Biochemist: The target is a type II toxin-antitoxin system death-on-curing family toxin from unclassified Armatimonadota, possibly just one domain.

Target sequence: MRQPRVLSLETIISIHDGWIARKGGSLGVWEPNVLQYAHEAQFSPYYEGLFKKAANLGGRITKEHAFVDGNKRTGYSCIQRFLALNGFSFRPSFSDAYEVFRRLALGTNVPGEITYEELAQWVEANALPLLMLESYDDD

Starting antibody Fv, numbered sequentially along each chain: VH: EVKLQESGGGLVQPGGSLKLSCATSGFILLFYMMYWVRQTPEKRLEWVAYINSTASIIYYPDTVKGRFTISRDNAKNTLYLQMSRLKSEDTAMYYCARLNRHKSLDYWGQGTTVTVSS VL: DIVLTQSPSSLSASLGDTITITCHASQNINDKLSWYQQKPGNIPKLLIYKASNLQTGVPSRFSGSGSGTGFTLTISSLQPEDIATYYCQQSGTYQITFGGGTKLEIK

Backbone model:
Amino acid sequence: MRQPRVLSLETIISIHDGWIARKGGSLGVWEPNVLQYAHEAQFSPYYEGLFKKAANLGGRITKEHAFVDGNKRTGYSCIQRFLALNGFSFRPSFSDAYEVFRRLALGTNVPGEITYEELAQWVEANALPLLMLESYDDD
Amino acid sequence: EVKLQESGGGLVQPGGSLKLSCATSGFILLFYMMYWVRQTPEKRLEWVAYINSTASIIYYPDTVKGRFTISRDNAKNTLYLQMSRLKSEDTAMYYCARLNRHKSLDYWGQGTTVTVSS
Amino acid sequence: DIVLTQSPSSLSASLGDTITITCHASQNINDKLSWYQQKPGNIPKLLIYKASNLQTGVPSRFSGSGSGTGFTLTISSLQPEDIATYYCQQSGTYQITFGGGTKLEIK
């Protein structure tokens, strides 16, 4: 049974703090439980497969507002970084990613929301296997 | 239950050094920005160090910069303040305090007294 | 540094009175002001955050107001347990500062 390679909580916060340094806004965790659940999604058996795990990692940070500011950028970067660790590039167009993350941030039970299942499908559709180093390690 | 507990204070001569510790429990230290704040004998409150969650951003006021060093061990849920070249004006009660999401200090430790005298 | 000027430095009032304490910031800090209570022999306790929001467990006779540079803490229906020193604190930056304190005595 192969476990995915995961981002530590410290790495997730470092990604966030890097965005605040570049783009402004306030540092700080807004909802600690959300951040903890997002981190755990990477290795939870409840989320089967890399793309569901990625969607719940970056999606929870964004949709459930893990940080004071910078949630969309952090969520997106976490998806990209997690998939890269596990052999996939994540390359949606800028306009597509902007609209997806705007709708994700609307929350739940609102017109135009994106569910975690829809997010996982979108992540899978925009993920490509990396070449030699991250090609399939299918024993 | 959130708890903060300082230790390491005491009597020291001018020019001396002390290392303060702040043991934390009831929360995940990694998620919080932290301060050391001191209260002088005149009851004035002064910040002496700030550290962000990952220790990548650290600030000191000019009065202690170069003499004090804040650090954290997130795995051990412990915050530290290394104080060097201590002066009589550093005599105070030293608190560790947690910064909440509203940028207020919502939990304070009981404090540890530092006395600098010859 | 952002200087907080707190007044008065001390205040004597009777049980049941309403009193006000002011805090002036040397520059605009929006709503980034907190109020703390320190009873004799005790550690500081957060009362008000973001200028006007009551911290959980704080009696409703405490209230805060203001924005920008001028802020007020109001205590109505003074009780014996309100004997304390009160401090304002700004977090407009991470280089936080405190007011000089207001010592409240009850006659």

Structural biologist: All structures here, and all verdicts on whether binding rises, falls or holds, are computed rather than measured.

Biochemist: The first step combines VH F31Y, Y32G and S53G. What do the original residues touch?

Structural biologist: VH F31 lies against target L9, I13, V29, P32, L35 and Q36, while VH Y32 grazes target P32 and VH S53 grazes target I13. Predicted binding is far weaker, with no reliable pose. A hydroxyl may suit that greasy patch poorly, or the glycines may loosen the loops.

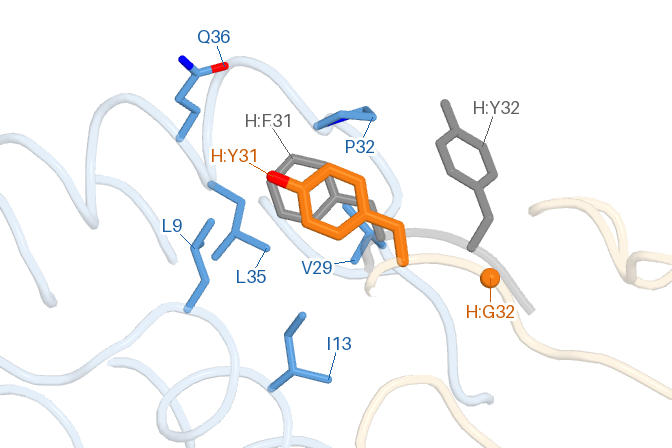
VH F31Y and Y32G near target L9, I13, V29, P32, L35 and Q36, with old side chains gray, new ones orange and target residues blue. Here and below, any dashes link polar atoms that lie close in one sampled model; only those that persist from model to model count as bonds in the text.

Biochemist: What about VH I28L, F31G and Y32F?

Structural biologist: VH I28 brushes target Q36, and the other two meet the patch around target P32. The variant comes out far behind in the prediction and cannot be placed confidently. I suspect the lost VH F31 ring, though nothing here isolates it.

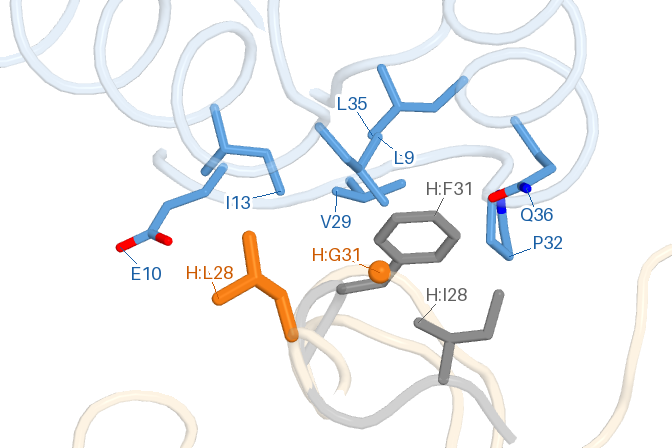
VH F31G and I28L beside target L9, E10, I13, V29, P32, L35 and Q36.

Biochemist: And VH S56Q alone?

Structural biologist: That CDR-H2 serine only skims target D17. The mutation is predicted to impair binding severely, leaving the pose uncertain. So faint a contact doesn't explain that, though glutamine may need more room.

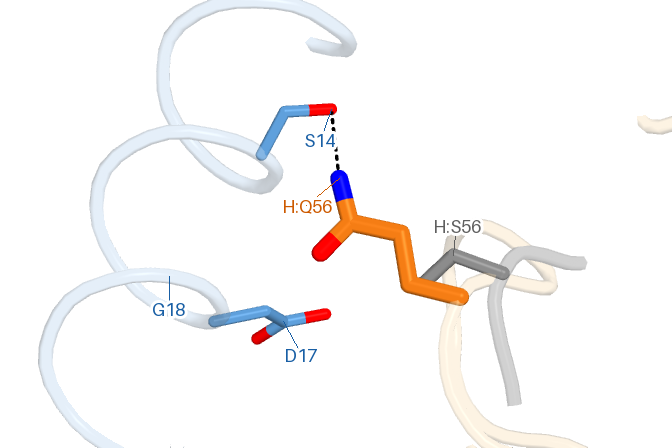
VH S56Q with target S14, D17 and G18.

Biochemist: How does VH H102M fare?

Structural biologist: The histidine, in CDR-H3, rests against target W30. Predicted binding is about the same. Methionine rests there too, suggesting that either can cover the indole, and VH I57 gains packing against target L27. The parent sequence stays.

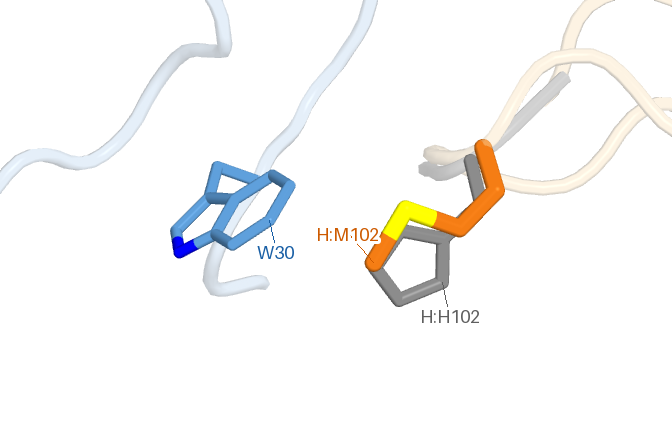
VH H102M next to target W30.

Biochemist: Suppose we combine VH F31V, Y50S and S56D.

Structural biologist: VH F31 covers the hydrophobic patch, while VH Y50 and S56 lightly touch target L27 and D17, respectively. This design is much less likely to bind, by the model, and has no dependable pose. Valine may be too small, and aspartate could repel target D17.

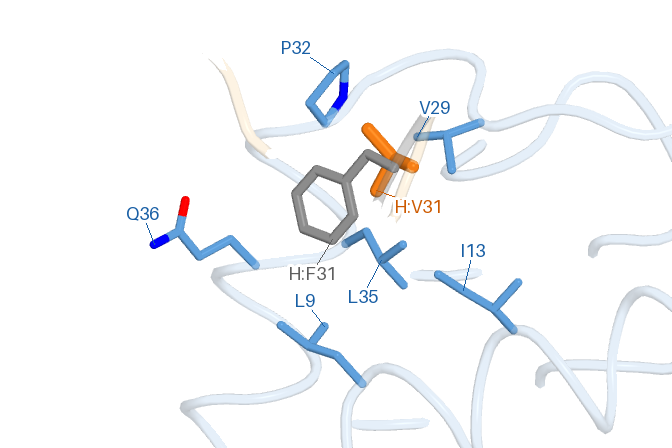
VH F31V overlaid on the parent's pose, near target L9, I13, V29, P32, L35 and Q36.

Biochemist: What happens with VH F31H by itself?

Structural biologist: It replaces the phenyl ring lying among target L9, I13 and their neighbors. Predicted binding is far weaker, and no convincing complex emerges. A smaller, more polar ring apparently cannot substitute on this nonpolar surface.

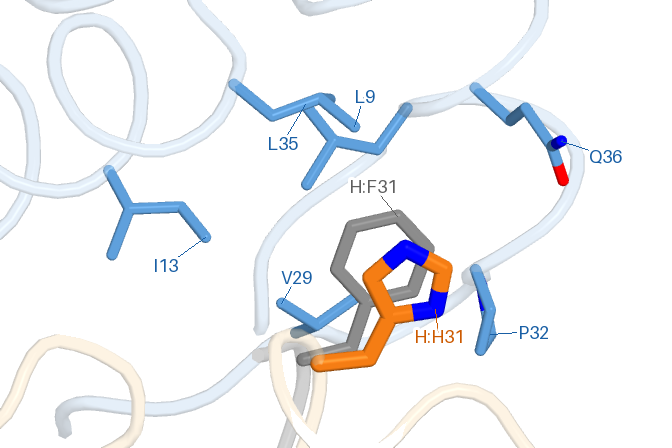
VH F31H superimposed on the parent's pose, with target L9, I13, V29, P32, L35 and Q36.

Biochemist: Where does VH I28R take us?

Structural biologist: The isoleucine, in CDR-H1, makes only glancing contact with target Q36. The mutation is predicted to improve binding. Arginine hydrogen-bonds to that glutamine, probably because it has the reach and donor groups that isoleucine lacks. This becomes the parent sequence.

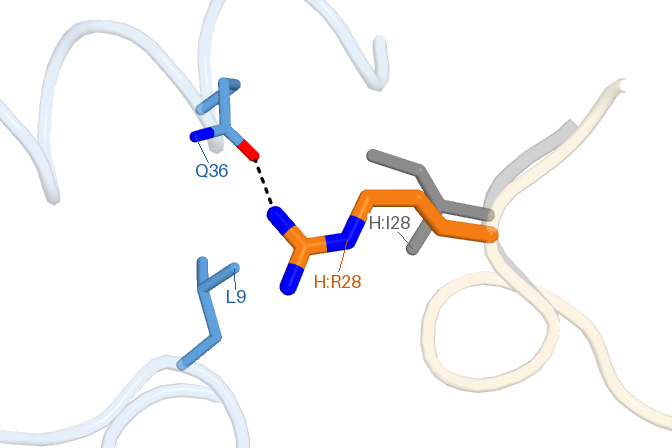
VH I28R alongside target L9 and Q36.

Biochemist: And nearby, VH L30Y?

Structural biologist: The leucine nestles against L9, E10 and I13 on a target helix. Tyrosine comes out far behind in the prediction, without a trustworthy pose. Its long, rigid side chain may not fit there.

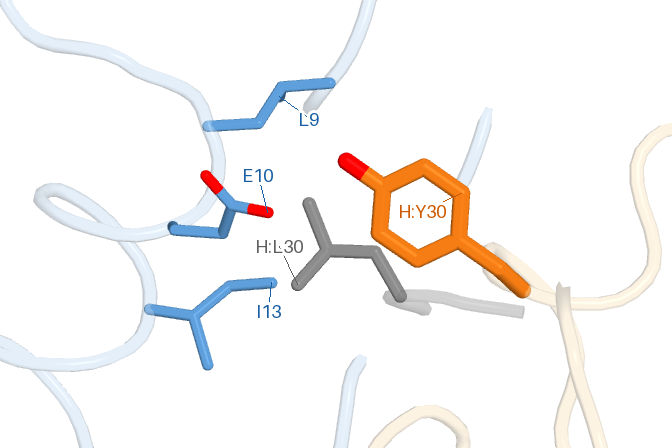
VH L30Y by target L9, E10 and I13.

Biochemist: What do VH N52R, T54S and S56T do together?

Structural biologist: VH N52 hydrogen-bonds to target D17, which VH S56 skims, and VH T54 leans on target I13. The trio is predicted to impair binding greatly, and its placement is unresolved. Arginine might complement the aspartate's charge yet be too long, but the effects can't be separated.

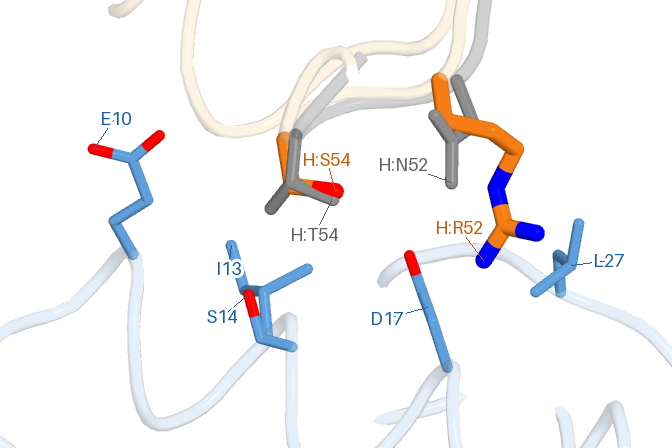
VH N52R and T54S laid onto the parent's pose, with target E10, I13, S14, D17 and L27.

Biochemist: How about just VH T54W?

Structural biologist: That replaces the threonine against target I13. The variant is far less likely to bind, by the model, which finds no firm pose. An indole is probably too bulky so near the helix.

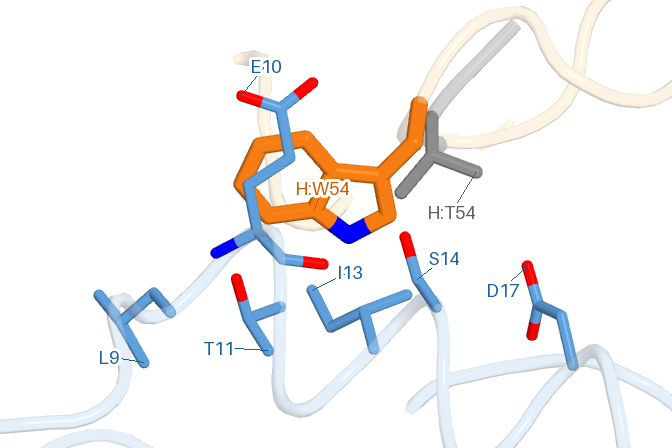
VH T54W overlaid on the parent's pose, beside target L9, E10, T11, I13, S14 and D17.

Biochemist: Take VH F31R and R101F with VL Y94R.

Structural biologist: VH F31 covers the nonpolar patch. VH R101 lies against target W30, hydrogen-bonds to its backbone and forms a salt bridge with target E31. VL Y94 contacts target L27 and hydrogen-bonds to its backbone. Predicted binding is much weaker, with no credible pose. Charge on the greasy patch and loss of the salt bridge could both contribute.

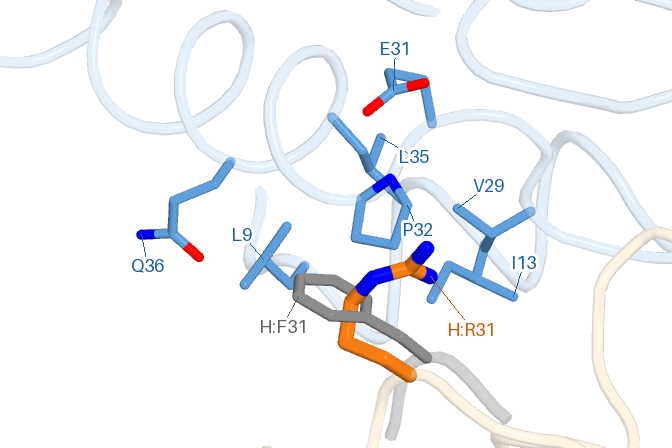
VH F31R set onto the parent's pose, among target L9, I13, V29, E31, P32, L35 and Q36.

Biochemist: What does VH T54S do on its own?

Structural biologist: It takes a methyl off the residue touching target I13. The design comes out far behind in the prediction. Serine hydrogen-bonds to target D17 but gives up the I13 packing, so nonpolar contact seems to matter more here.

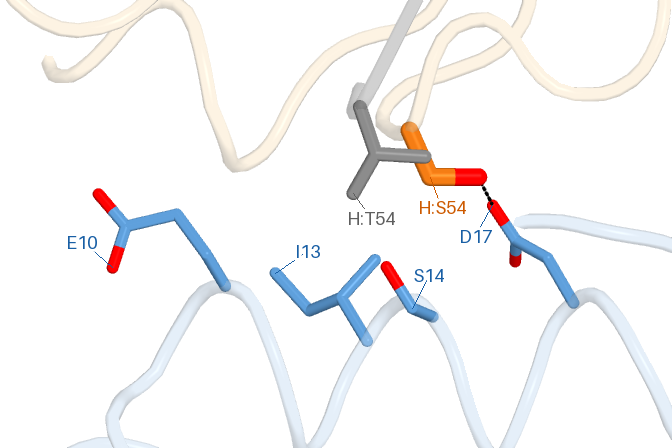
VH T54S near target E10, I13, S14 and D17.

Biochemist: And next door, VH S53N?

Structural biologist: That serine scarcely reaches target I13. With asparagine, the antibody is more likely to bind, by the model. The larger side chain settles against I13, plausibly filling a gap, although VL Y94 loses its hydrogen bond to the target L27 backbone. The mutation joins the parent sequence.

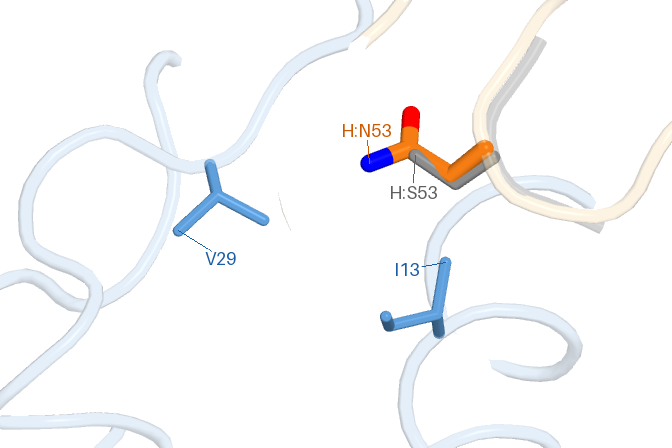
VH S53N with target I13 and V29.

Biochemist: What follows from VH M33G, Y50H and R101S?

Structural biologist: VH M33 presses on target L27, VH Y50 grazes it, and VH R101 holds target W30 and E31. Predicted binding is far weaker, and the docking is uncertain. Shrinking all three probably strips support from that target loop, but no single mutation can be blamed.

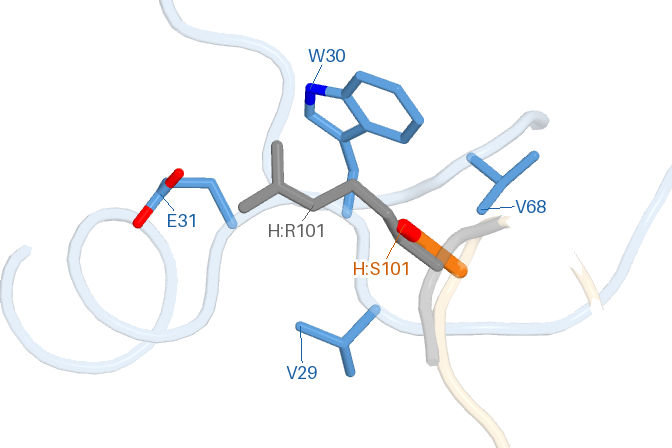
VH R101S superimposed on the parent's pose, near target V29, W30, E31 and V68.

Biochemist: What about VH M33E?

Structural biologist: The methionine sits against target L27. Glutamate comes out roughly level in the prediction. It keeps that contact, perhaps through its methylene groups, and the VL Y94 hydrogen bond returns. The parent sequence is unchanged.

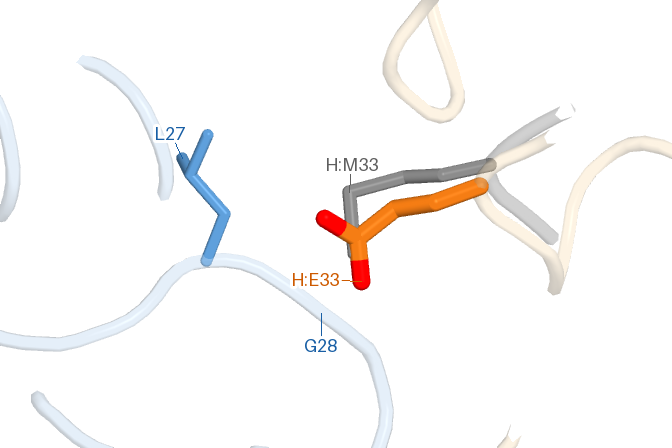
VH M33E beside target L27 and G28.

Biochemist: And VH M33E together with T54I and I57V?

Structural biologist: In the parent, VH M33 meets target L27, VH I57 just brushes it, and VH T54 touches target I13. Predicted binding is stronger, and all three enter the parent sequence. VH I54 spans target E10, I13 and S14, while VH E33 and V57 both lie against target L27. VH S56 gains a hydrogen bond to target D17, and VL Y94 regains its own to the L27 backbone. Isoleucine keeps threonine's branching and adds nonpolar surface, which may help, but neither it nor the valine is tested alone.

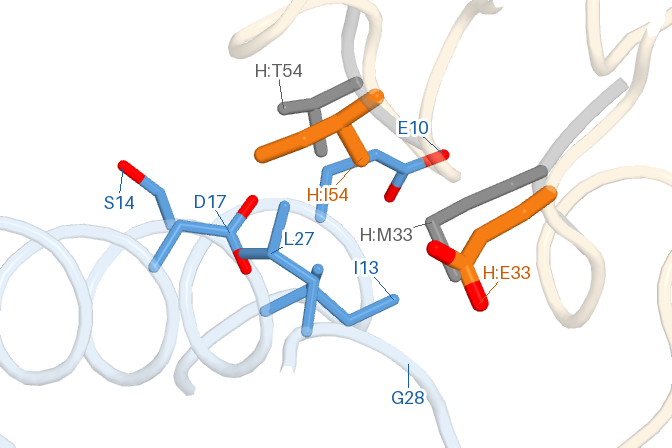
VH T54I and M33E with target E10, I13, S14, D17, L27 and G28.

Biochemist: What of VH R28I, V57I and R101K?

Structural biologist: VH R28 hydrogen-bonds to target Q36, VH V57 touches target L27, and VH R101 grips target W30 and E31. The combination is predicted to impair binding heavily. VH I57 still meets L27, but VH I28 hardly reaches Q36. Lysine keeps the salt bridge and W30 packing while losing the backbone hydrogen bond. The missing hydrogen bonds are plausible causes, though their shares are unknown.

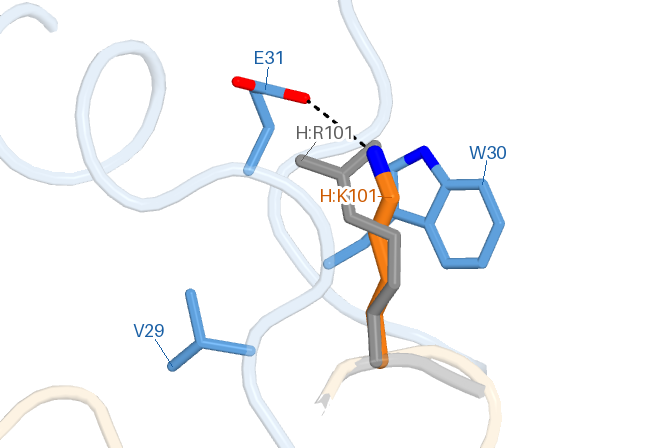
VH R101K near target V29, W30 and E31.

Biochemist: Which design is best overall?

Structural biologist: The one carrying VH I28R, M33E, S53N, T54I and I57V. Its predicted binding is far stronger than the starting antibody's, and its interface is modelled confidently.

Final sequence: VH: EVKLQESGGGLVQPGGSLKLSCATSGFRLLFYEMYWVRQTPEKRLEWVAYINNIASVIYYPDTVKGRFTISRDNAKNTLYLQMSRLKSEDTAMYYCARLNRHKSLDYWGQGTTVTVSS VL: DIVLTQSPSSLSASLGDTITITCHASQNINDKLSWYQQKPGNIPKLLIYKASNLQTGVPSRFSGSGSGTGFTLTISSLQPEDIATYYCQQSGTYQITFGGGTKLEIK

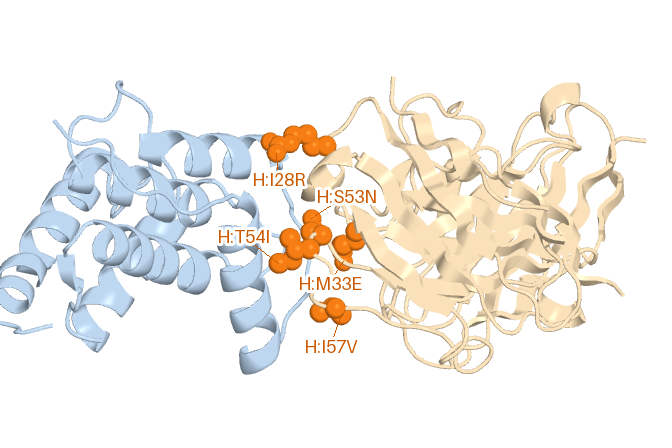
The whole final complex, with the target pale blue, the binder pale orange and side chains that differ from the start as orange spheres.

Biochemist: So what does this target want from a binder?

Structural biologist: The predictions favor nonpolar cover for its helices: VH F31 on target L9, P32 and L35, VH L30 on target L9, E10 and I13, and a medium-sized branched residue such as isoleucine at VH 54. VH N53 adds contact with target I13. Around these, they favor hydrogen bonds from VH R28 to target Q36, and from the compact VH N52 and S56 to target D17.

Along the target loop, they favor keeping VH R101 for W30 and E31. Target L27 takes packing from VH E33, VH V57 and VL Y94, and backbone hydrogen bonds from VL Y94 and VH K103. There is some latitude for methionine at VH 33 or 102.

The predictions argue against a polar ring at VH 31, tyrosine at VH 30, serine or tryptophan at VH 54, and glutamine at VH 56. Every design replacing VH R101 also falls behind, though always with other mutations present.